Engineer: The target is a DUF86 domain-containing protein from Propionibacteriales, with this sequence: MRRPEYLYVHEMRAAAARIVDIVGASDLQEPERERDRVDALLWNYTVLGEAAASLSQEFREQHAGIVWRRPIGLRNRIVHGYWSIDTEILIVTAKNDLPGLLEQLDELLICLEQDP

The starting design is a 72-residue minibinder: SSEEEQEEYRKLFEELRREMMEKLYEALEAGDLAAYAALREKRQAPFSLFFRLGRKGYSAEEIYEIIKPLIQ

Structure prediction before any mutation:
Amino acid sequence: MRRPEYLYVHEMRAAAARIVDIVGASDLQEPERERDRVDALLWNYTVLGEAAASLSQEFREQHAGIVWRRPIGLRNRIVHGYWSIDTEILIVTAKNDLPGLLEQLDELLICLEQDP
Amino acid sequence: SSEEEQEEYRKLFEELRREMMEKLYEALEAGDLAAYAALREKRQAPFSLFFRLGRKGYSAEEIYEIIKPLIQ
């Protein structure tokens, strides 16, 4: 059975990968599909930040190369201002920050798999 | 007021989100990976519906009554 940390980190990785995929999709789609994509971004950013927040402070400190405050902070903004979130922030974060985060999460998952 | 309404929505969103994540964590702690995976996929639609209902002007109470059964 996997440790809780493995599953939280795995969930972060899955959500981050999905966000990158959503933002990277080439887009001549109808407006309703654009709203569906924004809703999917919001969900996956919430999942990403919640999983990060569920890890213990000690675990996050042991892996301080990851900037845990950023996904947690973005999730907090979504939760506390749900109708007014700026879509551009979601897109910019996915393009500028998430690829590096994905690499870090992949390395961390390998580490956690070796110690289940 | 508008600020009071925003705070009511935030509190409702936090409660529903907490309930959504609680079931995931219960499945995780029980080692039920099939239930965990199913709940993870199932939770996106109700979450998206929350935002849609809020944008359409539904009250916090109406949103709660619609979403709550979907996440149990």

What does the site look like?

Analyst: Every structure and binding outcome here is a computational prediction, and none comes from an assay. The site is mostly helical, mixing hydrophobic side chains such as target Leu7, Trp43, Val79, Tyr82 and Trp83 with charged ones.

On the binder's first helix, Tyr9 lies against target Tyr82 and Trp83, and Phe13 against target Val79, while Glu14 and Arg17 form salt bridges with target Arg75 and Glu50, respectively. On its second helix, Phe47 covers target Trp43, Phe51 meets target Leu42 and Tyr82, and Arg52 and Arg55 pair with target Asp39.

Engineer: Taking residues as the binder's unless we call them the target's, what does Gln6→Glu/Met21→Ala/Gln44→His do?

Analyst: It gives a poorer predicted binder than the start. Gln44 rested on target Trp43, while Gln6 and Met21 only grazed the surface. The variant cannot be placed reliably, so there are no new contacts to explain the loss.

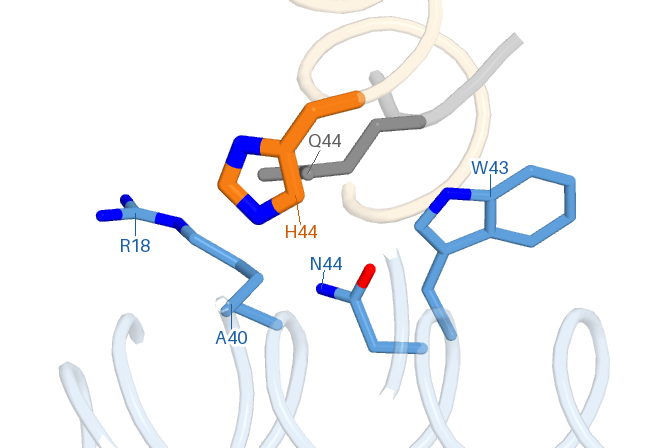
Gln44→His, with the old side chain in gray, the new one in orange, and target Arg18, Ala40, Trp43 and Asn44 in blue. Each close-up shows one of several predicted models, with close polar atoms joined by dashes; the text counts only contacts that most of the models share.

Engineer: What about Gly31→Phe, in the loop between those helices?

Analyst: Predicted affinity decreases. Gly31 had no steady contact with the target, and the variant's binding position is uncertain. Glycine allows backbone angles that phenylalanine disfavors, so the change may strain the turn.

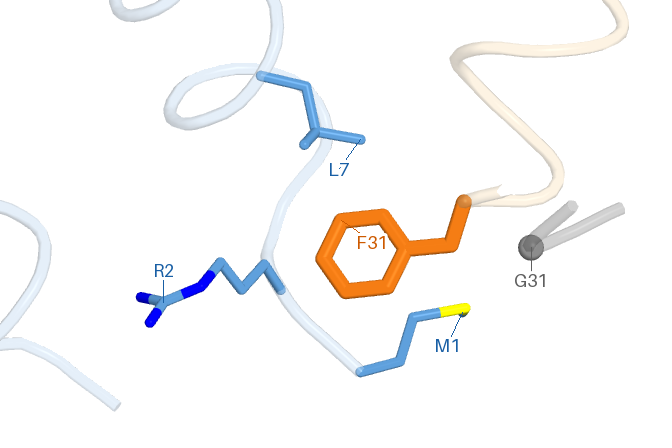
Gly31→Phe, shown with target Met1, Arg2 and Leu7.

Engineer: And Leu28→Phe, late in the first helix?

Analyst: Predicted binding is greatly improved, and this becomes the running best. Leucine touched target Leu7, whereas phenylalanine reaches both target Tyr6 and Leu7. Elsewhere, Phe13 and Arg17 gain contact with target Trp43, so the benefit may extend beyond the larger ring itself.

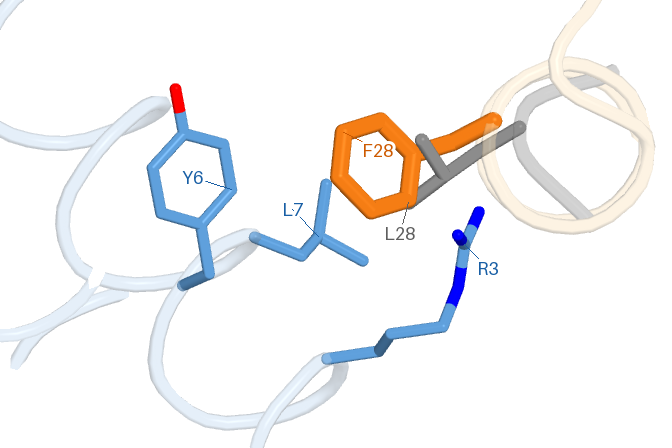
Leu28→Phe with target Arg3, Tyr6 and Leu7, the old binder overlaid on the new pose.

Engineer: On that background, how does Arg17→Leu/Met21→Arg fare?

Analyst: It is predicted to strengthen binding, and both changes carry forward. Arg17 lay against target Trp43 and Glu50; Leu17 lies against target Trp43 and Thr46. One turn along, Met21 hardly reached the target, but Arg21 forms a salt bridge with target Glu50. The pair plausibly matches hydrocarbon to an aromatic surface and charge to an acid, though neither change is isolated.

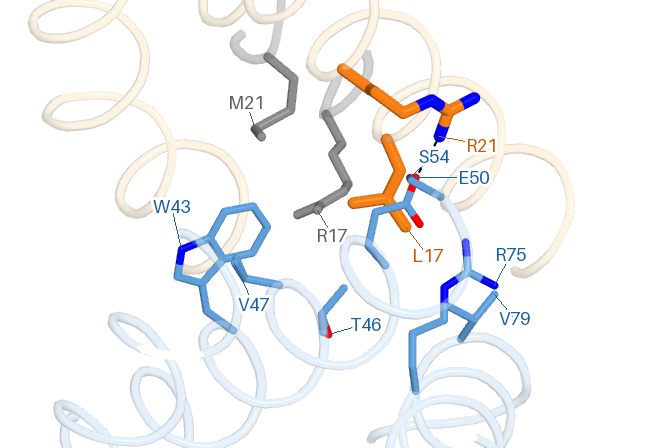
Arg17→Leu/Met21→Arg, with target residues including Trp43, Thr46, Glu50 and Arg75.

Engineer: What happens with Arg40→Ser/Gln44→Asp, on the second helix?

Analyst: Predicted affinity decreases sharply against the running best. Asp44 keeps glutamine's contact with target Trp43 and adds a hydrogen bond to it. However, Arg40's salt bridge with target Glu11 disappears, since the short, neutral serine scarcely reaches it. That lost pairing may be the main cost.

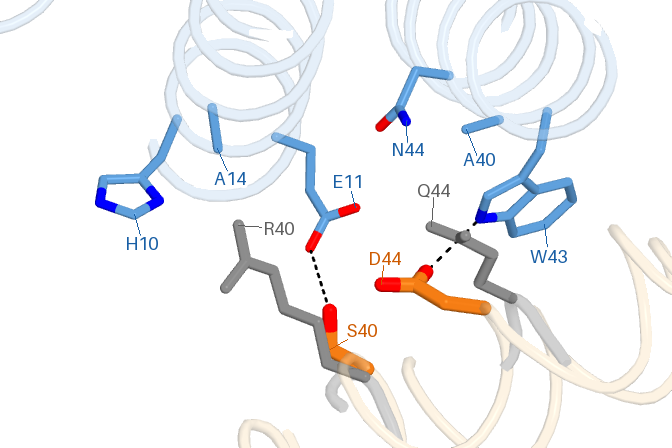
Arg40→Ser/Gln44→Asp, with target residues including Glu11, Ala40 and Trp43.

Engineer: And Gln44→Met alone?

Analyst: Predicted binding is reduced. Methionine still touches target Trp43 and adds target Ala40, so the contacts do not explain the decline. A polar side chain may suit this spot better.

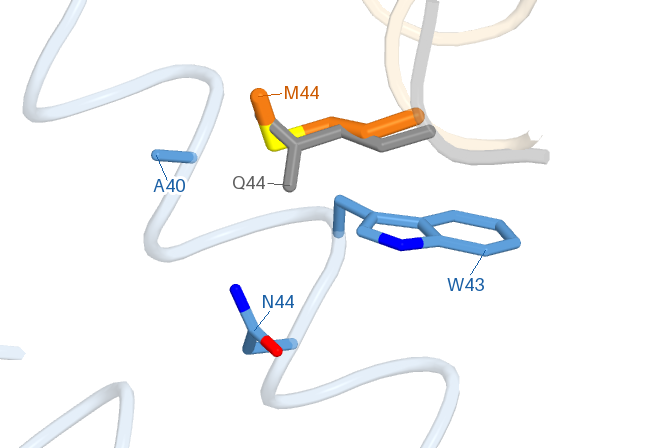
Gln44→Met beside target Ala40, Trp43 and Asn44.

Engineer: What comes of Glu14→Lys/Arg40→Met?

Analyst: The pair is predicted to destabilize the complex severely. Glu14's salt bridge with target Arg75 gives way to two neighboring positive charges, and Met40 cannot replace arginine's bridge to target Glu11. Arg21 also switches from target Glu50 to target Glu11. Disrupted charge pairing is the likely cause.

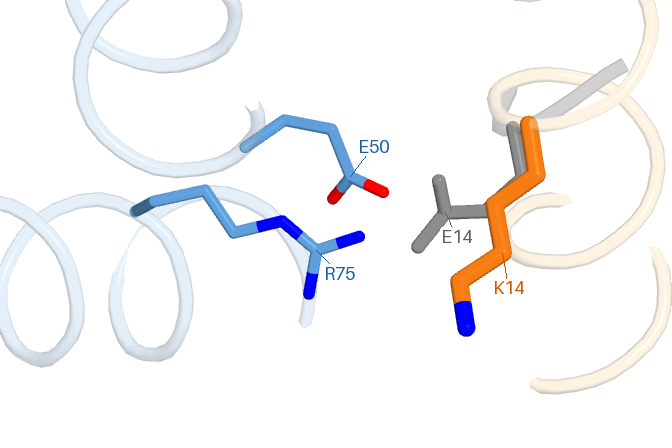
Glu14→Lys with target Glu50 and Arg75, the old binder overlaid on the new pose.

Engineer: How about Glu14→Phe/Arg40→Ala?

Analyst: That is a far poorer predicted binder, with no dependable bound arrangement. The same salt bridges, to target Arg75 and Glu11, are impossible with these side chains. This suggests that removing the charges is costly even without adding repulsion.

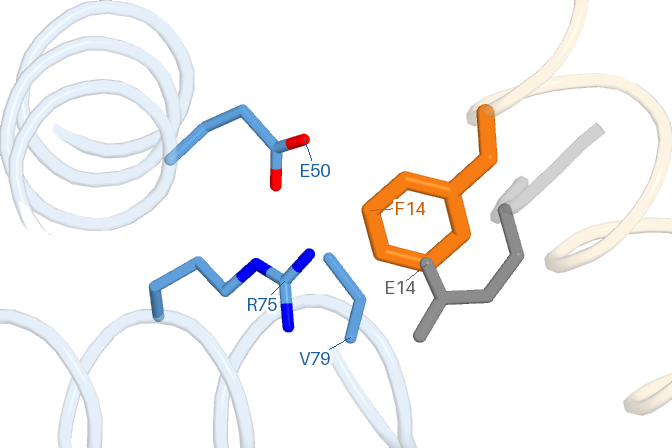
Glu14→Phe, shown with target Glu50, Arg75 and Val79.

Engineer: What does Gln44→Met/Phe47→Tyr/Phe51→Tyr do?

Analyst: It is predicted to weaken binding greatly, and its placement is unresolved. Gln44 and Phe47 sat on target Trp43, and Phe51 among target Asp39, Leu42, Trp43 and Tyr82. The added hydroxyls may be hard to bury there, but Met44 was already unfavorable alone.

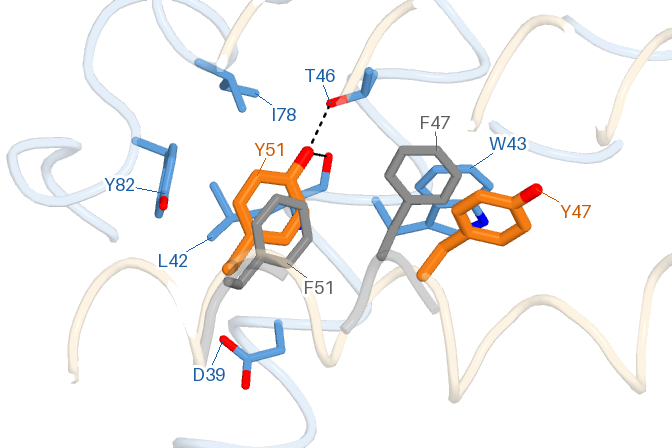
Phe47→Tyr/Phe51→Tyr, with target residues including Leu42, Trp43 and Tyr82.

Engineer: And the trial with Glu14→Phe/Leu33→Trp/Arg43→Thr?

Analyst: Predicted affinity decreases. Trp33 reaches target Tyr6 and His10, where leucine had no steady partner. But Phe14 only leans on target Arg75 and Val79, without the salt bridge, and Thr43 gives up arginine's bridge to target Glu11 and most of its packing. The added aromatic contact apparently fails to compensate.

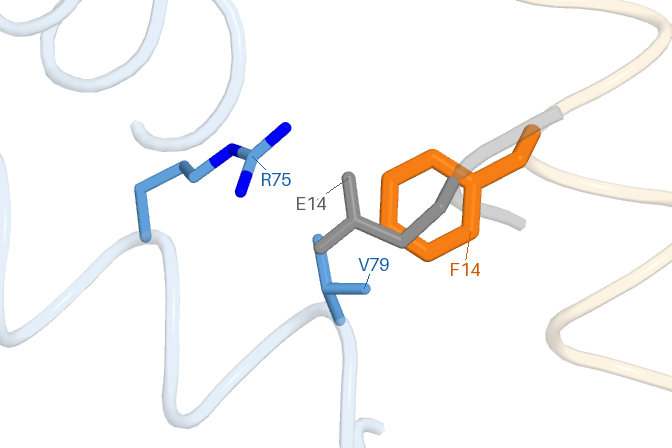
Glu14→Phe beside target Arg75 and Val79.

Engineer: What about Gln6→Lys/Phe28→Ala?

Analyst: This is a better predicted binder and the new running best. Lys6 settles against target Trp83, which glutamine only brushed. Phe28 had been touching target Arg2 and Leu7, while Ala28 meets target Pro4 and Tyr8, and Met20 gains contact with target Trp43. The helix may seat differently, but since phenylalanine helped earlier and Lys6 arrives too, this does not show that smaller is better at 28.

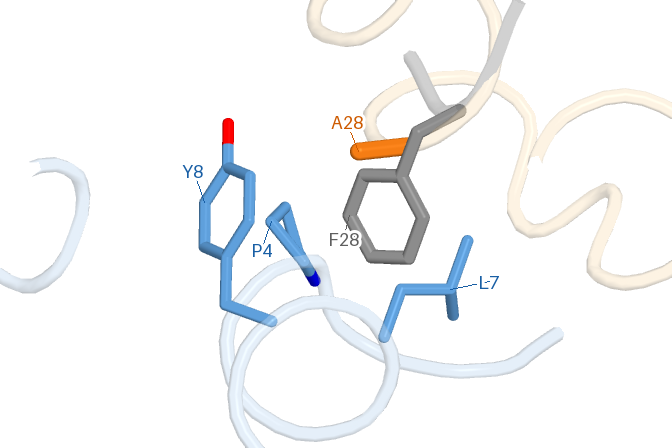
Phe28→Ala with target Pro4, Leu7 and Tyr8, the old binder overlaid on the new pose.

Engineer: From there, how does Arg10→Lys/Glu14→Arg/Arg21→Lys fare?

Analyst: Predicted binding is much reduced. Lys10 keeps contact with target His80 but loses target Val79, and Lys21 preserves the bridge to target Glu50. Arg14 still touches target Val79 but cannot pair with target Arg75. That charge reversal is a plausible cause, though the lysines may contribute.

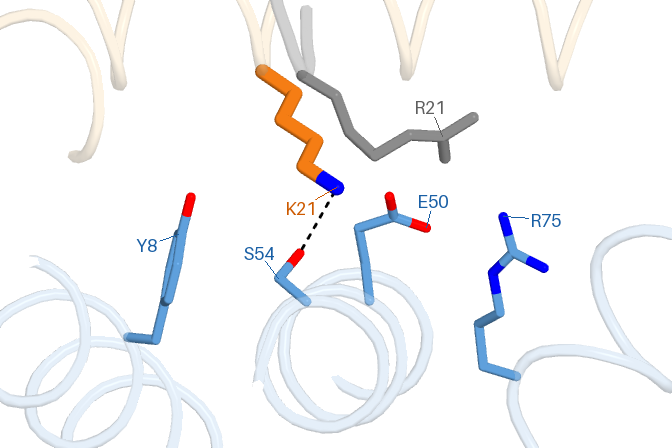
Arg21→Lys, shown with target Tyr8, Glu50, Ser54 and Arg75.

Engineer: What happens with Glu14→Gln/Ser48→Asp/Phe51→Glu?

Analyst: Predicted affinity decreases steeply, and no trustworthy pose emerges. Gln14 lacks the charge that paired with target Arg75. Ser48 and Phe51 both lay near target Asp39, so acids there probably repel it, while also sacrificing the ring that covered target Leu42, Trp43 and Tyr82.

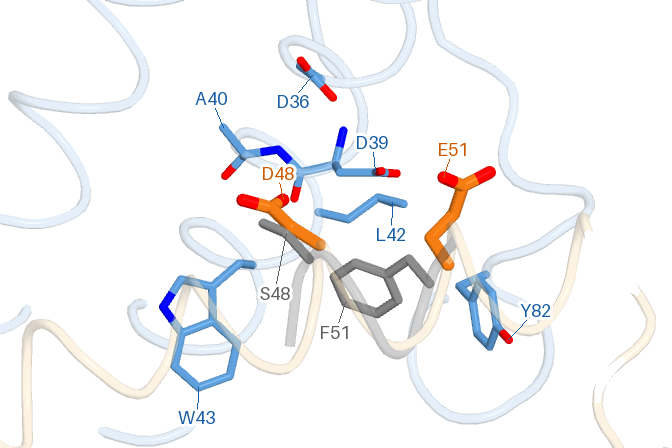
Ser48→Asp/Phe51→Glu with target residues including Asp39, Leu42 and Tyr82, the variant overlaid on the earlier design's pose.

Engineer: And Arg21→Lys/Gln44→Ile?

Analyst: These changes are predicted to weaken binding greatly. Lys21 retains the bridge to target Glu50 and adds a hydrogen bond to target Ser54, and Ile44 stays on target Trp43, so the local contacts offer little explanation. Losses elsewhere may matter, including Leu17's contact with target Glu50 and Ala28's with target Pro4.

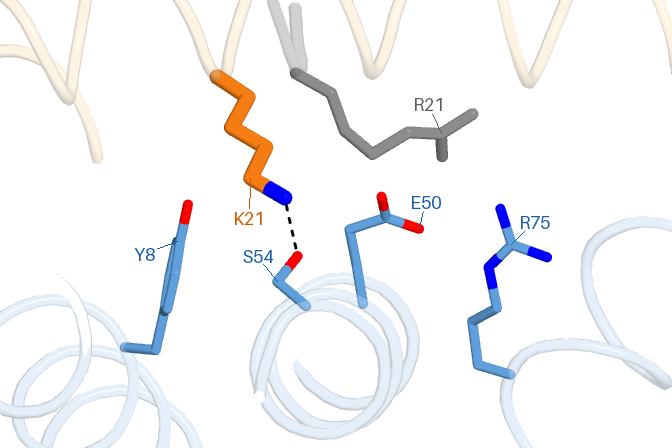
Arg21→Lys amid target Tyr8, Glu50, Ser54 and Arg75.

Engineer: What does Phe51→Leu do by itself?

Analyst: Predicted binding is essentially unchanged, and the running best keeps Phe51. Leucine holds on to target Asp39, Leu42 and Tyr82 but loses target Trp43, which Arg40 now touches. An aromatic ring therefore seems dispensable here if a suitably shaped hydrophobic group replaces it.

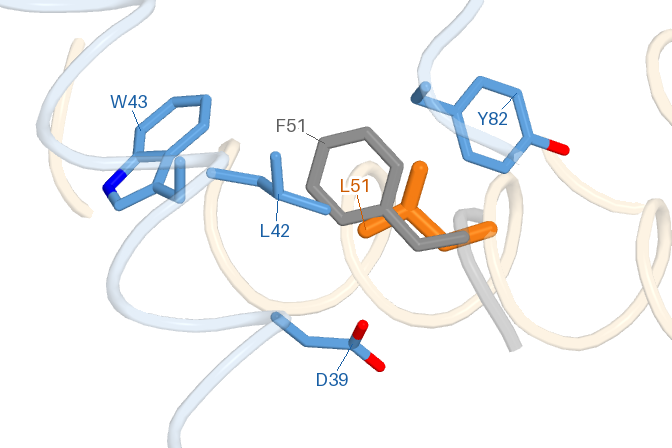
Phe51→Leu beside target Asp39, Leu42, Trp43 and Tyr82.

Engineer: How about Arg10→Met/Phe13→Leu/Phe47→Asn?

Analyst: The result is a much poorer predicted binder, and its pose shifts. Met10 trades target His80 for target Tyr82, Leu13 leaves target Ile78 and Val79 for target Trp43, and Asn47 touches target Ala40 instead of target Trp43. The two phenylalanines may help hold the helices in register, though their separate effects are unknown.

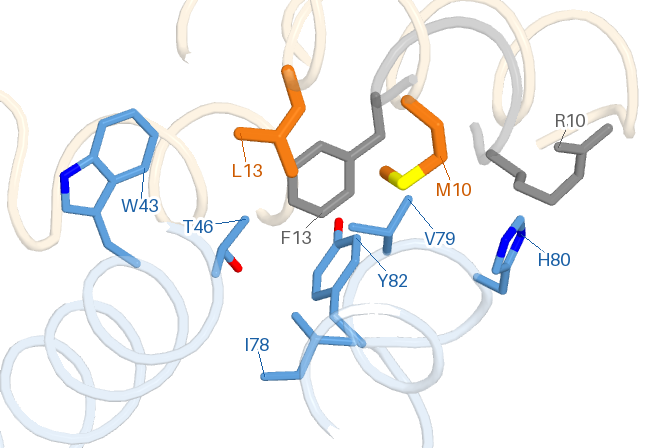
Arg10→Met/Phe13→Leu, with target residues including Trp43, Val79, His80 and Tyr82.

Engineer: What comes of Arg40→Glu/Phe51→Trp?

Analyst: Predicted binding is strongly reduced. Trp51 touches the same target residues as phenylalanine. Glu40, however, loses arginine's packing on target Val47 and puts an acid near target Glu11, its former salt bridge partner. The reversal is the more evident problem, although tryptophan's bulk could also hurt.

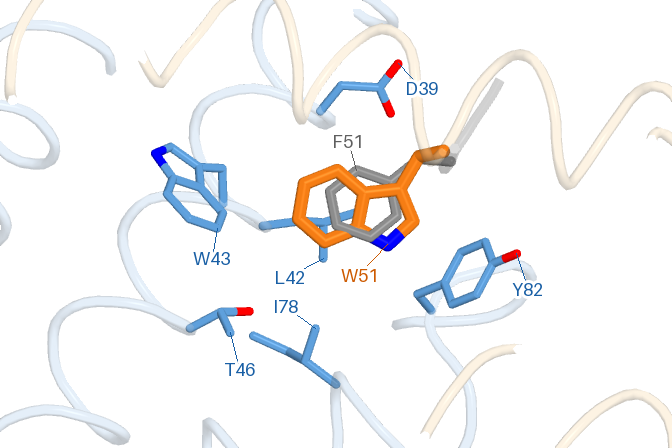
Phe51→Trp, with target residues including Asp39, Leu42, Trp43 and Tyr82.

Engineer: And Glu14→Tyr/Phe51→Val?

Analyst: This is predicted to destabilize the complex greatly, leaving the binder's position uncertain. Tyrosine cannot reproduce the salt bridge with target Arg75, and valine may be too short to fill Phe51's place between target Leu42 and Tyr82.

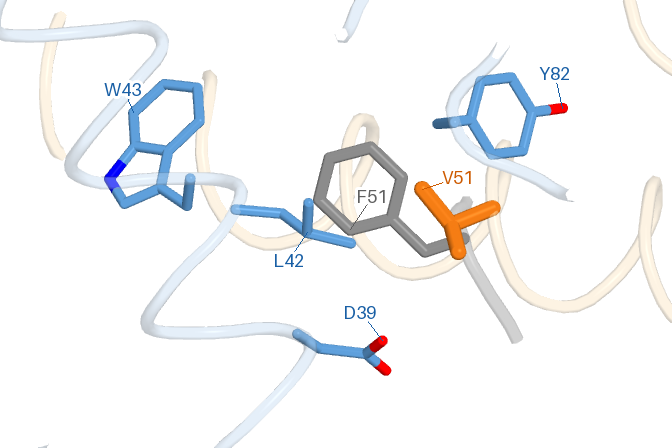
Phe51→Val, shown with target Asp39, Leu42, Trp43 and Tyr82.

Engineer: What about Ser1→Met/Gln44→Asp/Gly54→His?

Analyst: Predicted affinity increases, and all three changes are kept. Met1 reaches target Trp83, where serine had no steady contact. Asp44 replaces glutamine's packing on target Trp43 with a hydrogen bond. Gly54 only skimmed target Tyr82, but His54 hydrogen-bonds to it and lies against both it and target Trp83. Tyr9 also gains a hydrogen bond to the backbone of target Ile78. Fuller coverage of this aromatic patch probably helps, though no single change can take the credit.

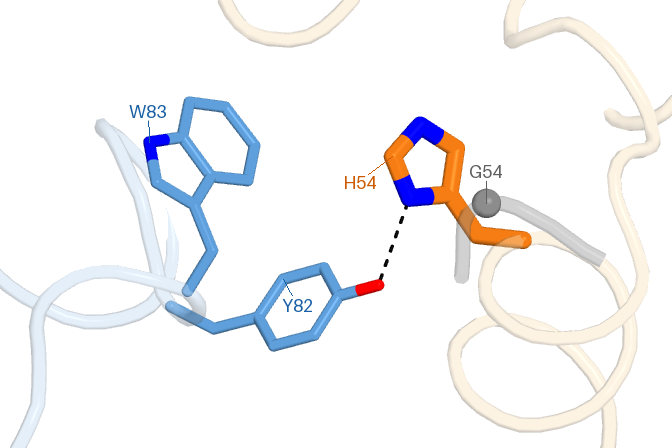
Gly54→His beside target Tyr82 and Trp83.

Engineer: Which design is best overall?

Analyst: That one, a far better predicted binder than the start. It carries Ser1→Met/Gln6→Lys/Arg17→Leu/Met21→Arg/Leu28→Ala/Gln44→Asp/Gly54→His, and its sequence is: MSEEEKEEYRKLFEELLREMREKLYEAAEAGDLAAYAALREKRDAPFSLFFRLHRKGYSAEEIYEIIKPLIQ

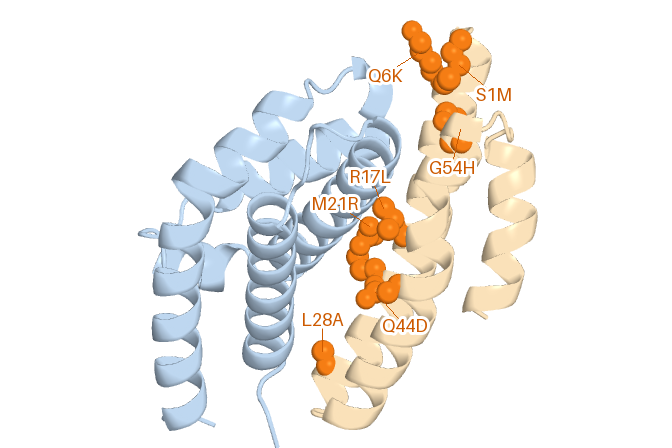
The whole final complex, with the target in pale blue, the binder in pale orange, and side chains that differ from the start as orange spheres.

Engineer: So what does this target want from a binder?

Analyst: The predictions favor a hydrophobic center, with Phe13 on target Val79, Leu17 and Phe47 on target Trp43, and phenylalanine or leucine at 51 against target Leu42 and Tyr82. They also favor covering the patch at target Tyr82 and Trp83, here with Met1, Lys6, Tyr9 and His54.

Around that center they favor complementary charges: Glu14 for target Arg75, Arg21 for target Glu50, Arg40 and Arg43 near target Glu11, and Arg55 for target Asp39. Position 44 seems to prefer glutamine or aspartate as a polar partner for target Trp43. Position 28 appears to take nonpolar side chains of quite different sizes, depending on its surroundings.

Engineer: And what should a design avoid?

Analyst: Every trial replacing Glu14 or Arg40 reduces predicted binding, though each includes other changes. The predictions also disfavor phenylalanine at loop position 31 and methionine at 44. With less certainty, because the changes come in groups, they argue against acids facing target Asp39, polar replacements at 47 and 51, and lysine at 21. Extra contacts alone do not ensure higher predicted affinity, especially when a salt bridge is lost along the way.